Biochemist: The target is a RuvB-like helicase from jawed vertebrates, possibly just one domain: MPMLEREIIKIRAQTEGISISEEALNHLGEIGTKTTLRYSVQLLTPANLLAKINGKDSIEKEHVEEISELFYDAKSSAKILADQQDKYMK

The starting design is an 89-residue minibinder: DEELIEEIRRYVDSAREALRSIPPPDSSSSKEAKRAFVRAYTRKWHAIIGELEEEYEEAEGDEELREVLDEFFDELDATFKSAVSKFIN

Here is the predicted structure of the unmutated complex.
Amino acid sequence: MPMLEREIIKIRAQTEGISISEEALNHLGEIGTKTTLRYSVQLLTPANLLAKINGKDSIEKEHVEEISELFYDAKSSAKILADQQDKYMK
Amino acid sequence: DEELIEEIRRYVDSAREALRSIPPPDSSSSKEAKRAFVRAYTRKWHAIIGELEEEYEEAEGDEELREVLDEFFDELDATFKSAVSKFIN
Repeated sequence: MPMLEREIIKIRAQTEGISISEEALNHLGEIGTKTTLRYSVQLLTPANLLAKINGKDSIEKEHVEEISELFYDAKSSAKILADQQDKYMK
Repeated sequence: DEELIEEIRRYVDSAREALRSIPPPDSSSSKEAKRAFVRAYTRKWHAIIGELEEEYEEAEGDEELREVLDEFFDELDATFKSAVSKFIN
């Protein structure tokens, strides 16, 4: 499944005119498998901004890693809340 | 239903105002200032999206509500892109 998500993310990057390295694209595909495709696609815009701030022409793996740390914090908080809601709803 | 849609609209409007309160850097800003803005803005933006994702999942089977939520997702995406257009070159 990461290959299919990788291709979907690649198409979205092309549609938005975002250049992305193969290594970064593979990493985004792995993230989408562990989370959701929507969250992985959402990383494209902020990762592209980090690349441009660093003077890069395309998204590299390090840019994806930095942005995903921010999403990881938000995902961890949401996961904790969701786990608590499941417990109280049951 | 219309009351739920209006409540979500008010939330989206308030969230966009909160995002606008984060002052964007300009082209002369340091790399650190630009990076700090991207990190802070992305963190808030992603939290807002997460709230709407929960509403989207709960709206399963309500195609009209999901279409409205998709418009709100589009508004938030446009807000992000507009905020960064000043220093994306």

Where does it sit?

Structural biologist: Its second and third helices cover a mostly helical site, where target P46, L49, L50, I53, L70 and F71 form a hydrophobic surface, flanked by charged R38, E66 and D73. All structures and binding outcomes here are computed predictions, not measurements.

Biochemist: What do the binder substitutions R35K and H46L do?

Structural biologist: The prediction is essentially unchanged, so the start remains the running best. In helix 2, K35 trades a salt bridge with target E66 for packing against L50 and I53. Leucine at 46 keeps target F71 and exchanges Y39 for L43 and L70. Gains and losses may cancel.

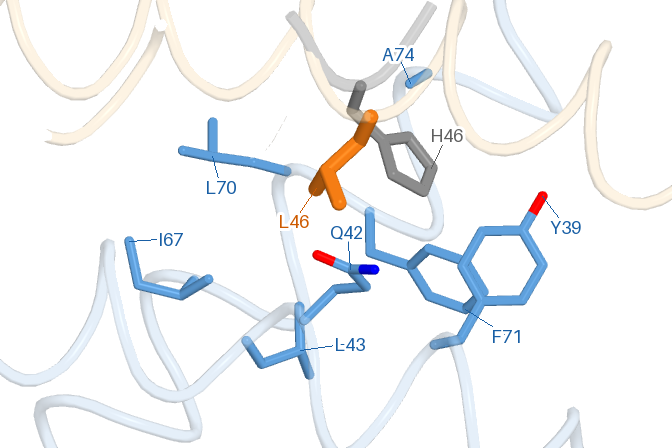
Binder H46L near target Y39, L43, L70 and F71, with the old side chain gray, the new one orange and target residues blue. In every panel, a dashed line is a polar contact in that particular model; the text follows the consensus of the predictions, so the two can differ.

Biochemist: And A47F with I88L?

Structural biologist: That variant comes out about level and is set aside. Neither residue at 47 holds a lasting contact, while position 88, in helix 3, keeps target L49 but loses K52.

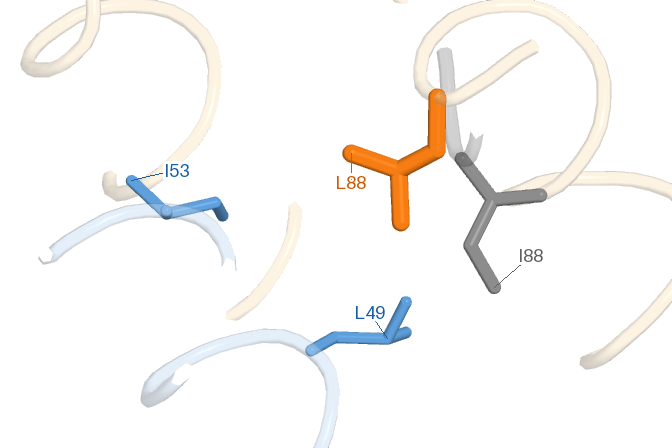
I88L near target L49 and I53, with the old binder laid onto the new pose.

Biochemist: What about A47F, I49F, G50S and F80E?

Structural biologist: The modelled interface improves, making this the running best. Binder I49 only grazed target Q42, whereas F49 lies against R38, Y39 and Q42. Binder F47 remains unengaged, S50 brushes target F71 and K75, and E80 keeps target T45 but loses P46 and L49. The broad ring at 49 plausibly helps, though no substitution is isolated.

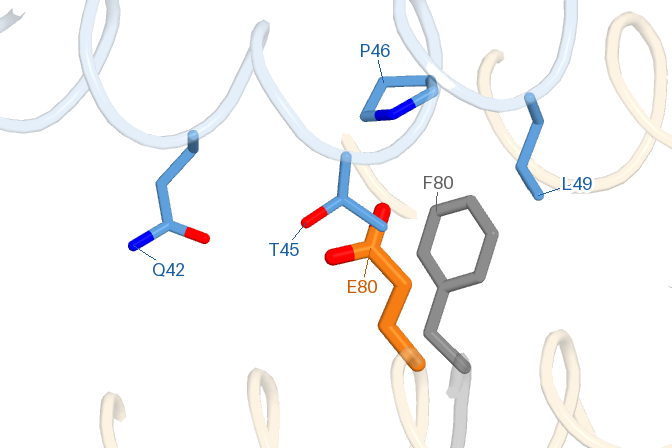
F80E beside target T45, P46 and L49.

Biochemist: How do K31W, V38L and R43M fare?

Structural biologist: This is expected to be a much weaker binder. The original residues touched target I53, the L49 and L50 pair, and A74, respectively. The variant cannot be placed reliably, so the cause is unclear.

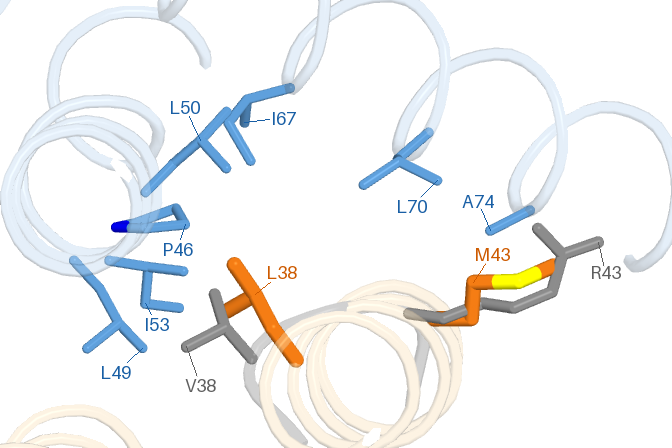
V38L and R43M with target L49, L50 and A74.

Biochemist: What happens with R39Y, H46V, E53Q and F73Y?

Structural biologist: They underperform badly in silico, leaving no trustworthy pose. Binder R39 and E53 formed salt bridges with target E66 and R38, while H46 and F73 lay against target F71 and R38. Removing those charges may contribute.

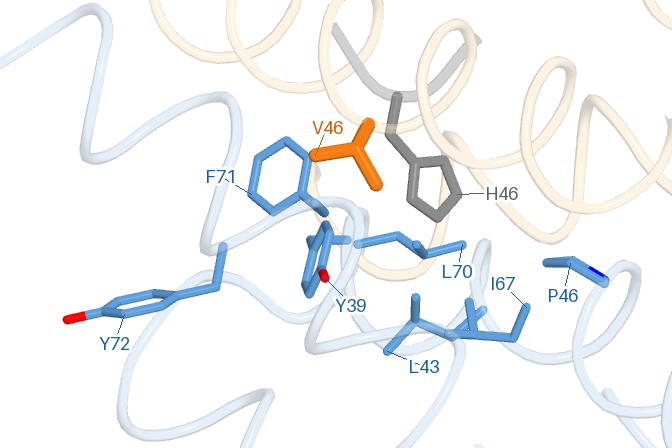
H46V near target L43 and F71, with the variant laid onto the earlier design's pose.

Biochemist: And K31Y, E54W and K81R?

Structural biologist: The variant comes out behind in the prediction. Y31 keeps target I53 and adds a hydrogen bond to N54, and position 54 of the binder still finds no partner. R81 preserves the salt bridge to target E16 but loses the hydrogen bond to T45, perhaps outweighing the gain.

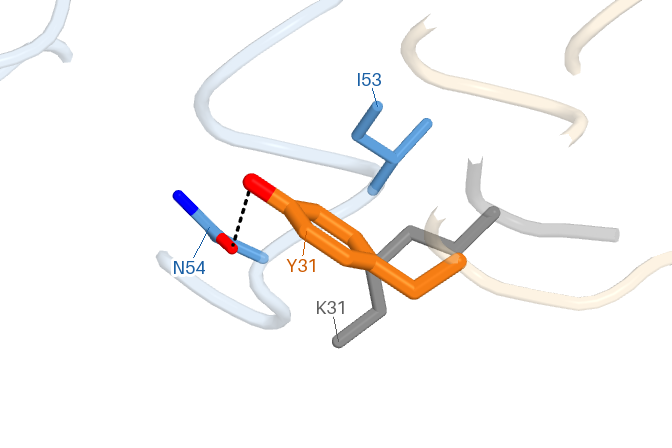
K31Y beside target I53 and N54.

Biochemist: What of F49L, E53R and I88L?

Structural biologist: The modelled interface deteriorates sharply. Leucine at 49 retains target Q42 but loses R38 and Y39. Arginine at 53 forfeits the hydrogen bond to target T36 and the salt bridge to R38, which probably repels it. Contacts at 88 are unchanged.

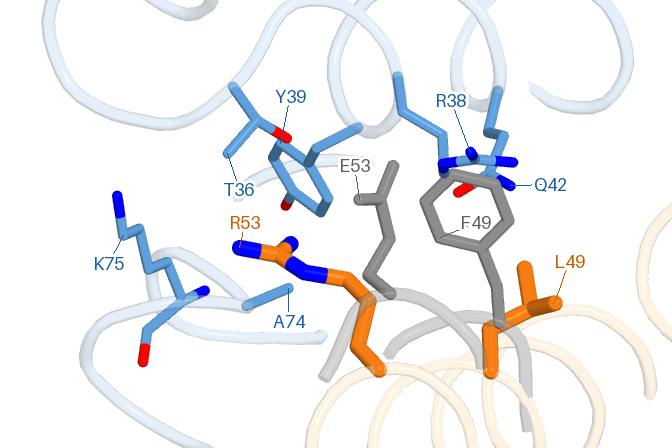
E53R and F49L near target T36, R38, Y39 and Q42.

Biochemist: How about R39A, Y56W, D77G and V84A?

Structural biologist: That set is computed to be strongly unfavorable, and its placement is uncertain. Alanine cannot reproduce R39's salt bridge to target E66, and offers less surface than V84 did to target L49. Glycine might also loosen helix 3.

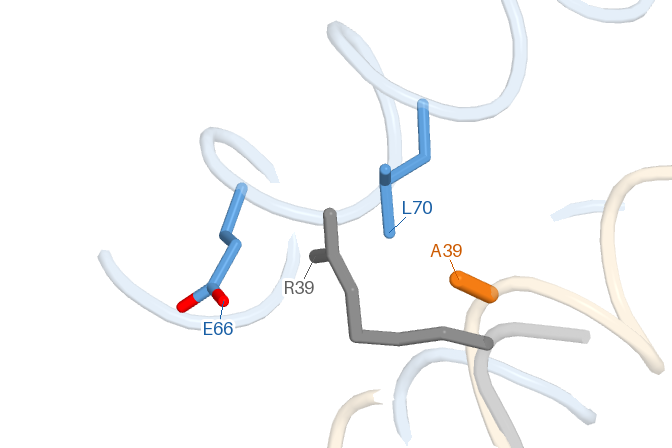
R39A with target E66 and L70.

Biochemist: And R43Y, F49L and I88M?

Structural biologist: They fall far behind in the prediction. Previously, position 43 touched target A74, and 88 touched target L49 and K52. No dependable pose emerges, but again removing the ring that covers target R38 and Y39 is a plausible cost.

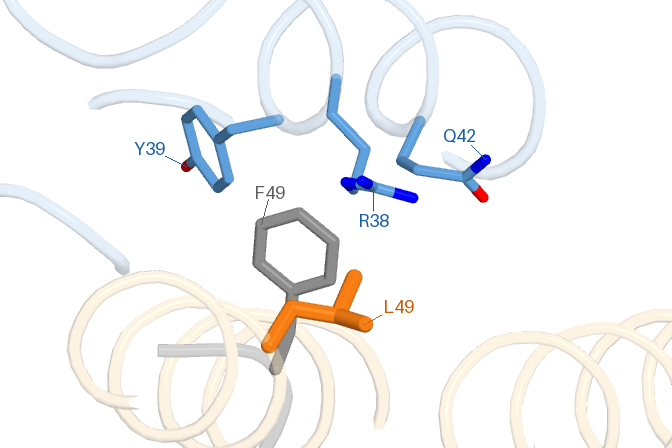
F49L beside target R38, Y39 and Q42.

Biochemist: What do H46Y, F73Q, D77Q and K81H give?

Structural biologist: A binder expected to be weaker. Y46 adds target L43 and I67 to F71, while Q73 and Q77 hydrogen-bond to target R38 and Q42. However, H81 loses target E16 and T45, binder W45 leaves target Q42, and binder E53 loses its hydrogen bond to target T36. The new contacts apparently fail to compensate.

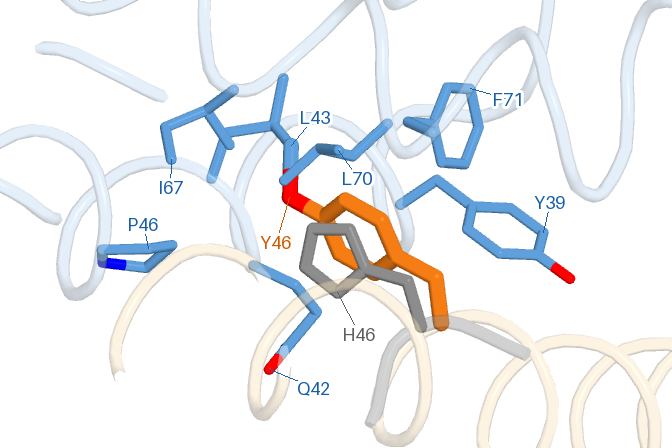
H46Y among target L43, I67 and F71.

Biochemist: What about E53M, E54I and I88L?

Structural biologist: This variant outperforms the running best in silico and replaces it. M53 packs against target R38 in place of the salt bridge, and I54 reaches target A78 and A82, where glutamate had no stable contact. L88 loses target K52, and binder F47 now meets target S77. The extended nonpolar face of helix 2 may explain the gain.

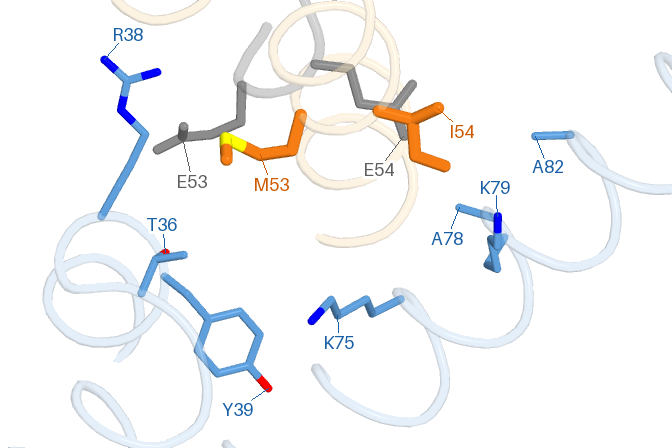
E53M and E54I with target R38, A78 and A82.

Biochemist: And K34W, R39V and F73Q?

Structural biologist: They are computed to be highly unfavorable. K34 rested on target I53, R39 paired with target E66, and F73 covered target R38. With no credible new pose, the responsible substitution is unknown.

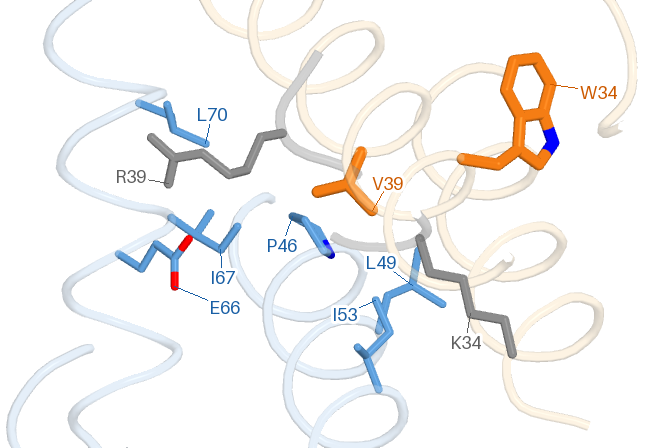
R39V and K34W near target I53, E66 and L70, with the variant laid onto the earlier design's pose.

Biochemist: How do K34M, F49M and D77T compare?

Structural biologist: The variant underperforms severely in silico and has no clear docking position. K34 touched target I53, and D77 skimmed target Q42. Flexible methionine may poorly replace F49's flat ring against target R38 and Y39.

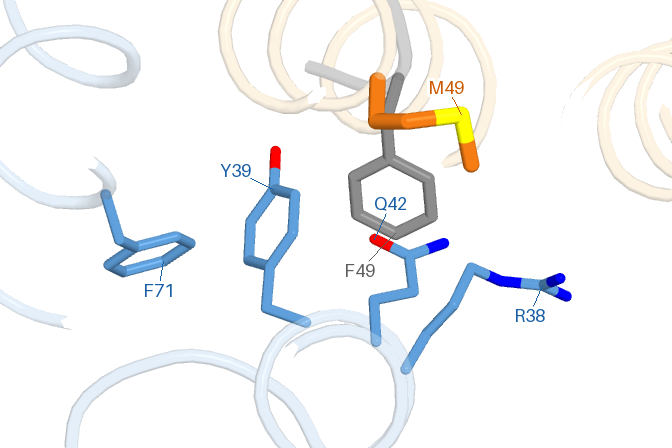
F49M near target R38, Y39 and Q42.

Biochemist: What happens with H46L and E51Y?

Structural biologist: The pair comes out ahead in the prediction and gives the new running best. L46 keeps target F71 and swaps Q42 for hydrophobic L43. Where E51 touched target A78, Y51 lies along target L81, A82 and Q85, hydrogen-bonding to Q85. Binder Y11 also gains target L81, and R43 hydrogen-bonds to target S77. H46L earlier belonged to a neutral pair, which hints at the tyrosine, but the backgrounds differ.

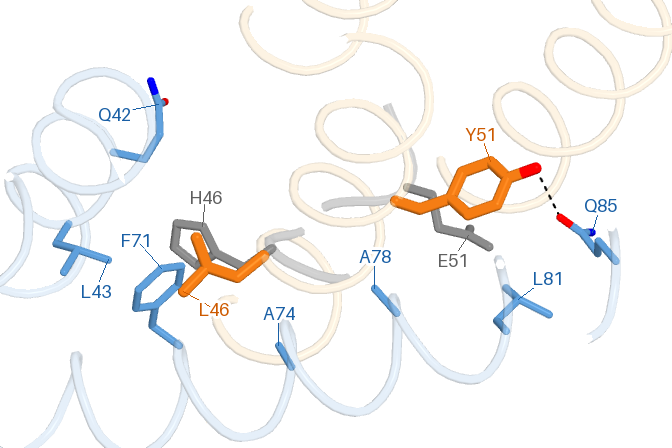
H46L and E51Y with target L43, F71, L81 and Q85.

Biochemist: And R35K with I54V?

Structural biologist: The modelled interface deteriorates greatly. Lysine again abandons target E66 for L50 and I53, and the shorter valine keeps target A82 but loses A78 and K79. Binder R43's hydrogen bond to target S77 also disappears. Side-chain reach seems to matter even in conservative substitutions.

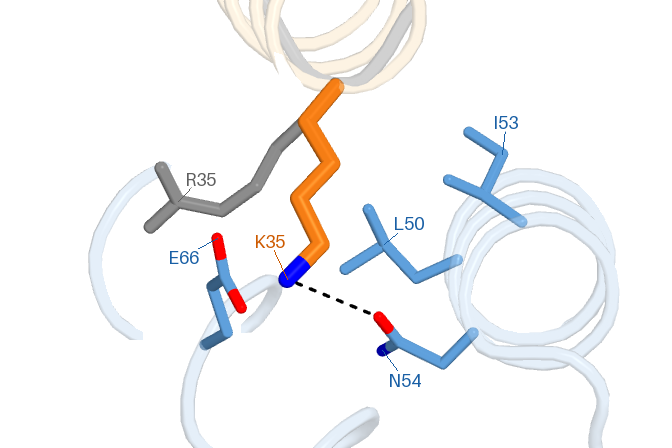
R35K near target L50, I53 and E66.

Biochemist: What about F47L and V84F?

Structural biologist: That variant underperforms in silico. Leucine at 47 touches target A74, S77, A78 and L81, just as phenylalanine does, and position 84 adds target T45 to L49. These contacts do not explain the decline.

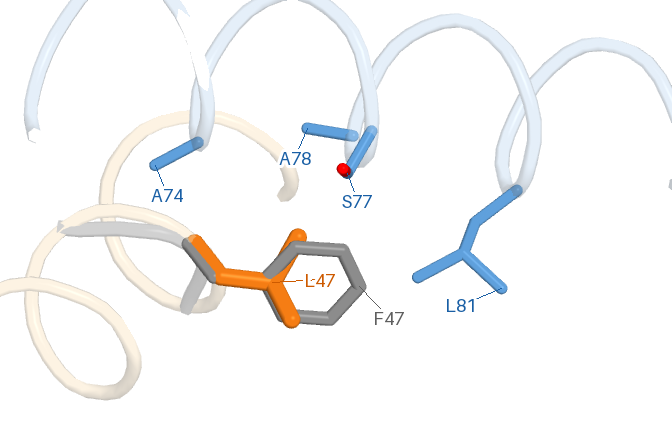
F47L against target A74, S77, A78 and L81.

Biochemist: Which design is best overall?

Structural biologist: The one carrying H46L, A47F, I49F, G50S, E51Y, E53M, E54I, F80E and I88L, expected to be a much stronger binder than the start: DEELIEEIRRYVDSAREALRSIPPPDSSSSKEAKRAFVRAYTRKWLFIFSYLMIEYEEAEGDEELREVLDEFFDELDATEKSAVSKFLN

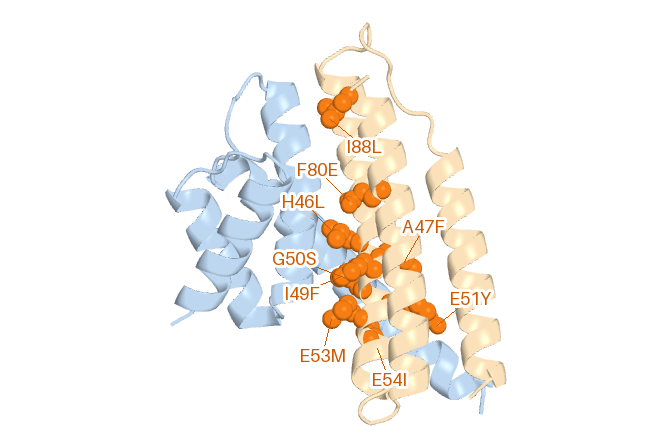
The whole final complex, with the target pale blue, the binder pale orange and side chains that differ from the start as orange spheres.

Biochemist: So what does this target want from a binder?

Structural biologist: The predictions favor a long, largely hydrophobic face on helix 2, though grouped substitutions make each preference an inference. That means leucine at 46 against target L43 and F71, with phenylalanine at 49 and methionine at 53 over target R38 and Y39. Aromatic F47 and Y51, with branched I54, extend coverage along the target helix from A74 to Q85.

They also favor arginines at 35 and 39 for target E66, and at 43 for target D73 and S77. Nonpolar binder V38, V84, F87 and L88 surround target L49, while binder F73 covers target R38. The modelled results argue against replacing those arginines, removing the ring at 49, shortening residue 54, or putting a positive charge beside target R38.